Editing a nanobody against a Novosphingobium monooxygenase

Target, an antibiotic biosynthesis monooxygenase (possibly one domain of it): MTFAKQYVLTAAEDKVTDLKLALLALAIRVRSIPGASGVEVLQDRDDPANFLFIEHWDSAEAHQSGGKLLGKEAFAPIMGAIGAPPKAYSLDSLMD

Starting nanobody: EVQLVESGGGLVQAGGSLRLSCVASGITREDNFMAWYRQPPGNERDWVATIFFGFGIYADSVKGRFTVSRDNAKNTLYLQMNSLEPEDTATYYCWDNGRRIWGQGTLVTVSS

Here is the predicted structure of the unmutated complex.
């Protein structure tokens, strides 16, 4: 069963564009990792400060290995742009 | 149910050090964020440090003074706080983003 990692993120005041750009940059990096099968970056139309970042992986093990390759440089811009603790969900993908 | 229990807070003079612990009652995984936040008296809860996979990310105000670490065998998150300043006075909270839960907090008071 394939694995998905979902993050719910809220931009800090005046940081919506910064968070958007940081997530798009992270998505490019994640898509290049062996075992990553897709990334979705979604913005809430009714509250543009809210984002979903969804990673799709061949397995939970692929995610664990791939996450180590990203390093702190991939995540630091995101931490600098959020205004609330990010929420993470580890999910089984039911449609594949 | 999983709980997070912080400890190690107390009164310390400026320039001193403290080490905070956060013990999780369930298994923690390095592929989830764990983090320290702090709430100064009369203020909002501010981000301090996050650990992910094995690297730490820090707020600018604590870089070089604080170190976050994790012992997965003990399900414990640590915060080593050095060169403490009165502005570091706050209740410190542990956050587990994968379970989306907070600990109860531990008070750190830094006297001048």
């Amino acid at each position: 069963m394939t694995f998905a990692k979902q993050y719910v993120l809220t931009a800090a005041e005046d940081k919506v564009t910064d968070l958007k750009l940081a997530l798009l940059a992270l998505a490019i990096r994640v898509r290049s990792i062996p075992g990553a099968s897709g990334v979705e970056v979604l913005q809430d139309r009714d509250d543009p400060a809210n984002f979903l970042f969804i990673e799709h992986w061949d397995s939970a093990e692929a995610h664990q290995s791939g996450g180590k390759l990203l390093g702190k440089e991939a995540f630091a811009p995101i931490m600098g742009a959020i205004g609330a603790p990010p929420k993470a969900y580890s999910l089984d993908s039911l449609m594949d | 149910e999983v709980q997070l229990v912080e400890s190690g807070g107390g009164l310390v003079q400026a320039g001193g050090s403290l080490r905070l612990s956060c013990v999780a009652s369930g298994i923690t995984r390095e592929d989830n964020f764990m983090a320290w936040y702090r709430q100064p008296p009369g203020n909002e809860r501010d981000w301090v440090a996050t650990i992910f996979f094995g690297f730490g990310i820090y707020a600018d105000s604590v870089k070089g003074r604080f170190t976050v670490s994790r012992d997965n065998a003990k399900n414990t998150l640590y915060l080593q706080m050095n060169s403490l300043e009165p502005e570091d006075t706050a209740t410190y909270y542990c956050w587990d983003n994968g379970r989306r839960i907070w600990g109860q907090g531990t008070l750190v008071t830094v006297s001048s």

The site combines the target's helical residues Q64, G67, K72, F75 and M79, a loop around I82 to P86, and strand residues including Y7 and K87 to Y89. Numbering is sequential along each chain, with no antibody scheme. All structures and outcomes are computed, and none is backed by experiment. Each trial edits the nanobody and is compared with the parent sequence, the best design so far.

Q: G98 in CDR3 grazes target A88. What does G98A do?

A: The edit is computed to be unfavorable. Alanine makes no lasting contact, and CDR1 loses hydrogen bonds to target K5. The methyl group may disturb the loops' arrangement.

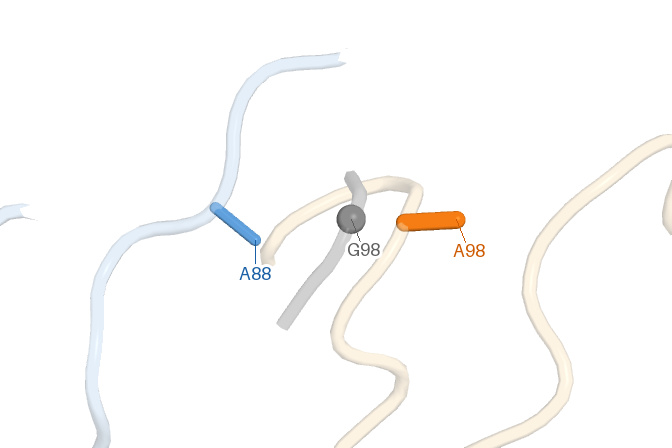
G98A near target A88, with the old side chain gray, the new one orange and target residues blue. In every panel, a dashed line is a polar contact in that particular model; only those that persist from model to model count as bonds in the text.

Q: F53 in CDR2 lies against target Q64, G67 and K68. How does F53N fare?

A: It is predicted to bind more tightly and becomes the parent sequence. Asparagine keeps the K68 contact and hydrogen-bonds to the G67 backbone, which glycine probably leaves accessible.

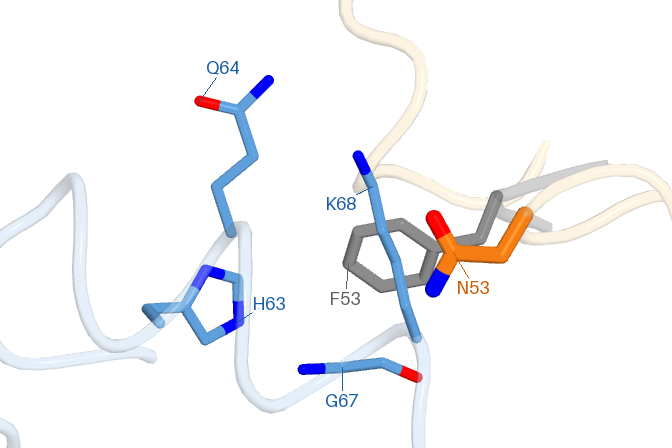
F53N with target Q64, G67 and K68.

Q: Nearby, F55 covers target G71, K72 and F75. What about F55L?

A: This design is far less likely to bind, by the model, which cannot place it reliably. The patch may need a broad ring that leucine cannot supply.

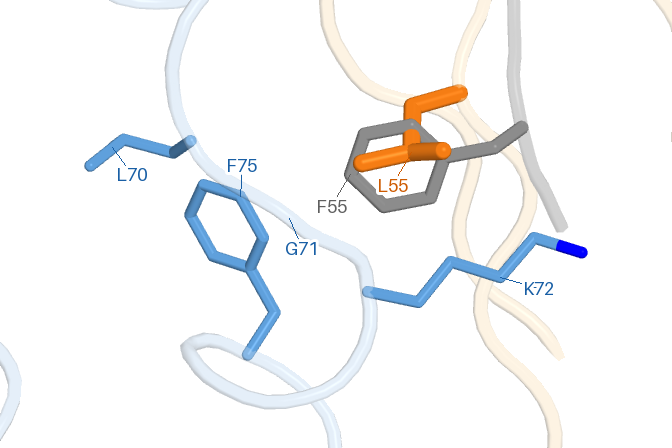
F55L with target G71, K72 and F75.

Q: R100 in CDR3 rests against target K87 and Y89 and hydrogen-bonds to the A88 backbone. What follows from R100K?

A: Predicted binding is much weaker, and no dependable pose emerges. Lysine keeps the charge, so arginine's flat, hydrogen-bonding tip may matter in this parent sequence.

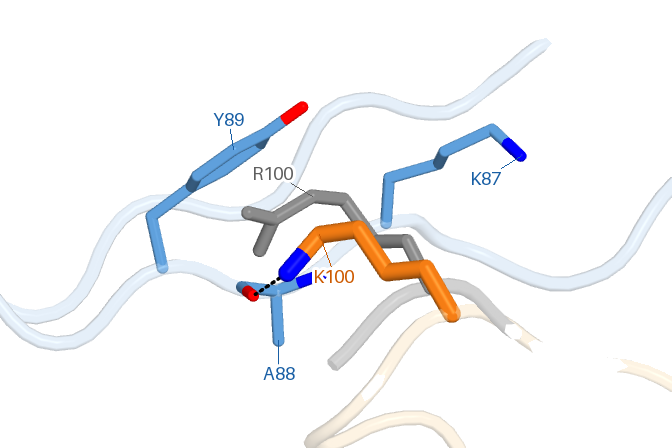
R100K with target K87, A88 and Y89.

Q: F52 touches target F75, while E30 and G54 have no regular partner. What does E30D/F52M/G54D change?

A: Predicted binding stays about level, so the edits are dropped. M52 reaches target F75 and M79, D30 brushes Q64, and D54 stays free. Methionine seems an adequate hydrophobic substitute.

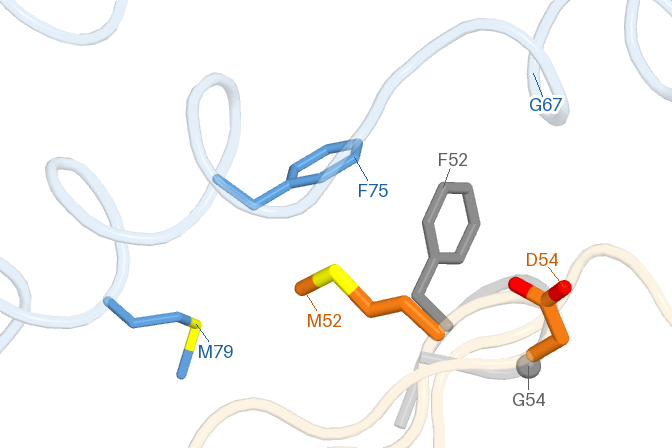
F52M and G54D with target G67, F75 and M79.

Q: N53 contacts target G67 and K68, F55 covers G71, K72 and F75, and N97 in CDR3 pairs backbones with target A88. How does N53W/F55L/N97D do?

A: The combination is computed to be favorable and is carried forward. The pose shifts: W53 spans target G67, G71, K72 and F75, while L55 meets K72, F75, A76 and M79. D97 hydrogen-bonds to the target's A88 backbone, and binder F33 moves from the helix to target P86 and K87. Tryptophan may take over F55's role, explaining why leucine now fits, though no edit is isolated.

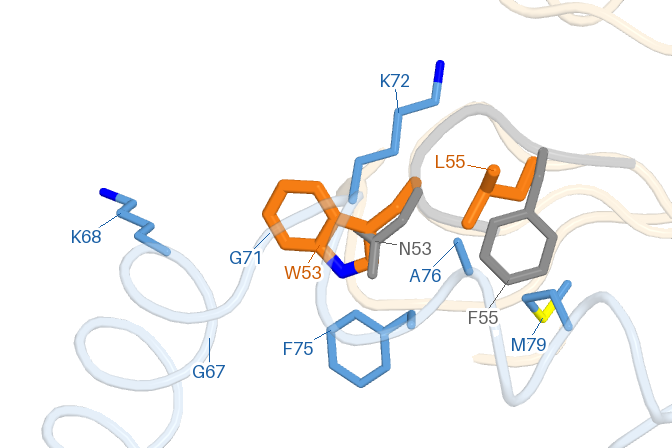
N53W and F55L with target G71, K72, F75 and M79, the old binder laid onto the new pose.

Q: R29 in CDR1 now touches target Q64, F52 touches F75 and M79, and I57 in CDR2 touches M79 and I82. What comes of R29I/F52W/I57T?

A: Weaker binding is predicted. I29 loses Q64, although W52 adds target Y7 and T57 adds a hydrogen bond to the I82 backbone. The contacts do not reveal which edit costs most.

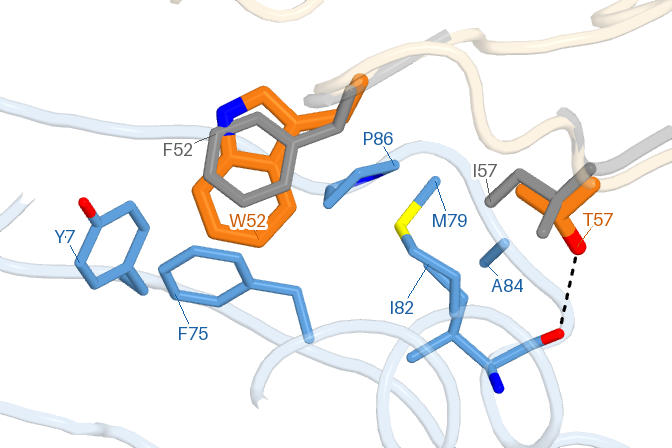
F52W and I57T with target Y7, F75, M79 and I82.

Q: W53 and L55 share the helical patch around target F75, and I57 meets target M79 and I82. What about W53N/L55M/I57K?

A: The set is computed to be strongly unfavorable. N53 retains only target K72, which M55 loses. K57 hydrogen-bonds to the target backbone but approaches target K15. Charge repulsion and the missing ring are both plausible causes.

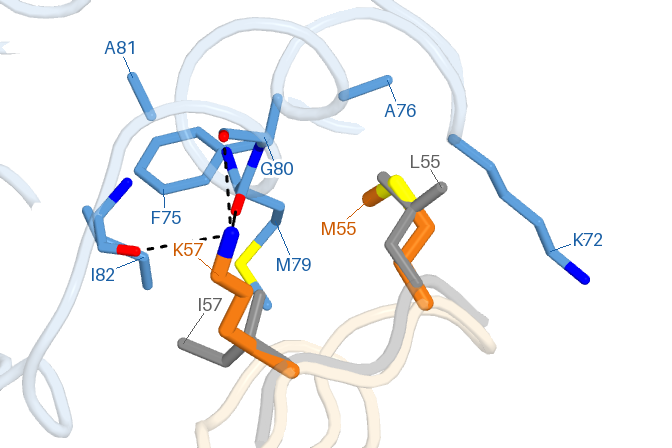
L55M and I57K with target F75, M79 and I82.

Q: F33 in CDR1 sits against target Y7, P86, K87 and A88, and I57 against M79 and I82. How does F33L/I57L compare?

A: By the model, it is less likely to bind. L33 loses target Y7 and L57 loses M79. Both remain hydrophobic, which suggests that shape matters at one position or both.

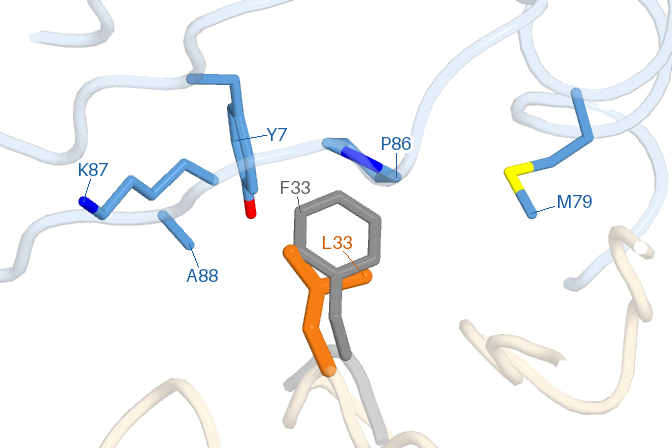
F33L with target Y7, P86, K87 and A88.

Q: What happens with F33Y alone, at that same contact with target Y7 and P86 to A88?

A: The design is predicted to bind far more weakly. Tyrosine loses target Y7 and K87, and binder T50 leaves target P86. There may be no room for the added hydroxyl.

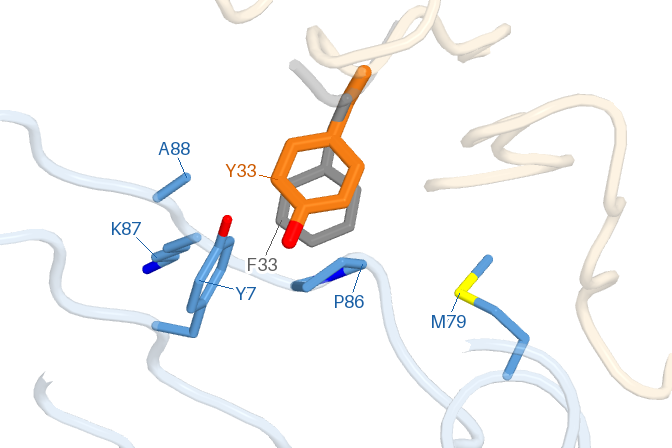
F33Y with target Y7, P86, K87 and A88.

Q: R29 touches target Q64, and G54 skims target K72. What does R29V/G54F do?

A: The pair is computed to be unfavorable. Neither new side chain engages the target. Binder D31 gains a salt bridge to target K72, but F33 loses target K87 and W53 loses G67, so the loops may sit less well.

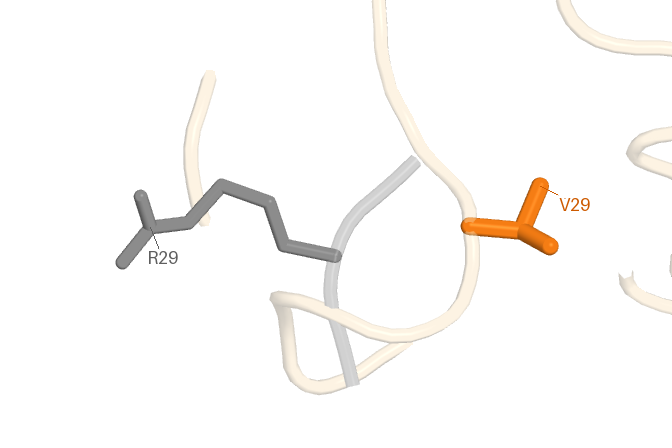
R29V, with the old binder laid onto the new pose and no target residue close enough to draw.

Q: With R29 against target Q64 and F33 against Y7 and P86 to A88, how does R29Q/F33M fare?

A: Binding is far less likely, by the model. Q29 hydrogen-bonds to Q64, but M33 keeps only P86, and binder D97 loses its bond to target A88. Flexible methionine probably fills the ring's space poorly, though the edits are not separated.

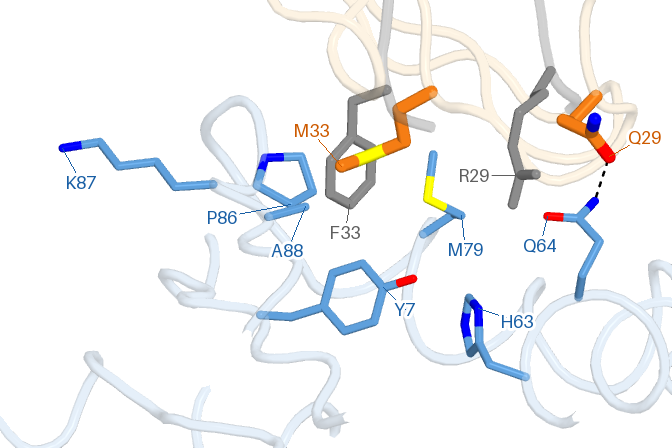
R29Q and F33M with target Y7, Q64 and P86.

Q: I57 touches target M79 and I82, while R100 touches target Y89 and hydrogen-bonds to the A88 backbone. What about I57V/R100K?

A: This design is predicted to bind more tightly and becomes the parent sequence. Both residues keep the same partners, so contacts do not explain the gain. Lysine's earlier penalty may have depended on the previous pose.

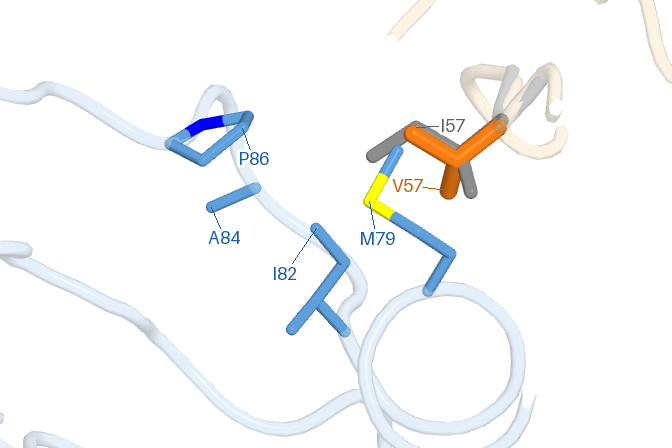
I57V with target M79, I82, A84 and P86.

Q: G98 has no persistent target contact here. What does G98S do?

A: It is computed to be about neutral and is not kept. Serine also stays clear of the target.

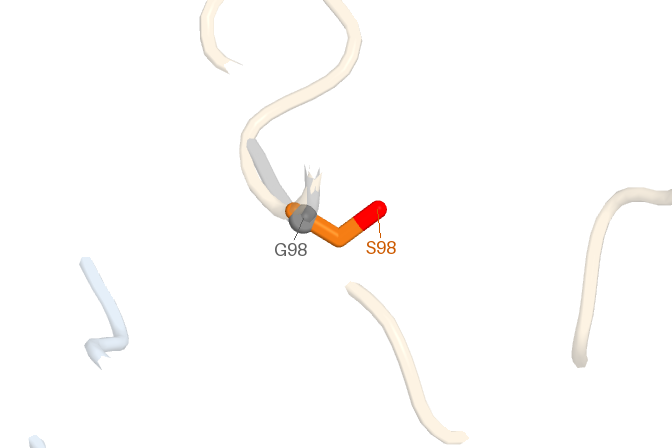
G98S, with no target residue close enough to draw.

Q: E30 likewise lacks a target partner. What about E30D alone?

A: Predicted binding hardly moves, and the parent sequence stands. Aspartate keeps the charge and finds no partner either.

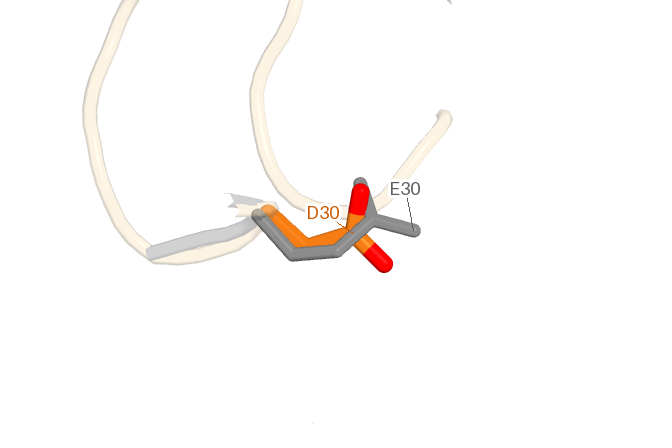
E30D, with no target residue close enough to draw.

Q: W53 lies over target G71, K72 and F75. How does W53Y compare?

A: It is about as likely to bind, by the model, and is not adopted. Tyrosine keeps G71 and F75 and trades K72 for a hydrogen bond to the G67 backbone, apparently an even exchange.

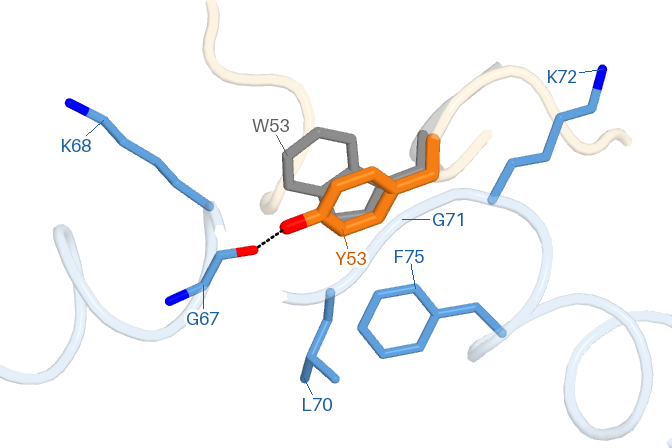
W53Y with target G67, G71, K72 and F75.

The best design carries F53W/F55L/I57V/N97D/R100K. It has a confidently modelled interface and is predicted to bind far more tightly than the start.

Final nanobody: EVQLVESGGGLVQAGGSLRLSCVASGITREDNFMAWYRQPPGNERDWVATIFWGLGVYADSVKGRFTVSRDNAKNTLYLQMNSLEPEDTATYYCWDDGRKIWGQGTLVTVSS

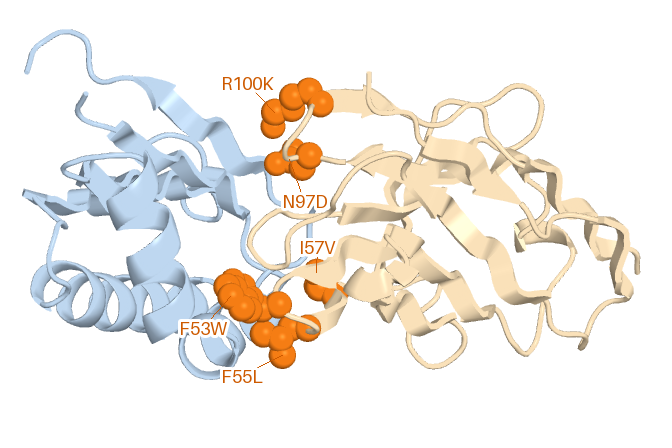
The final complex, target pale blue and binder pale orange, with side chains that differ from the start as orange spheres.

For this target, the predictions favor hydrophobic CDR2 residues over the helical patch from G71 to M79. In the final pose that means tryptophan or tyrosine at binder position 53, alongside F52 and L55. Binder position 57 appears suited to valine or isoleucine against target M79 and I82. Binder position 33 favors phenylalanine against target Y7 and P86 to A88, with binder W47 and T50 covering the adjoining loop. Binder D97 and K100 supply hydrogen bonds to the target's A88 backbone.

The predictions argue against replacing binder F33, even with tyrosine, and against leaving both 53 and 55 without an aromatic ring. More tentatively, they disfavor a positive charge at 57, near target K15. Extra hydrogen bonds do not ensure a gain, and an edit that is unfavorable in one parent sequence can be accommodated in another.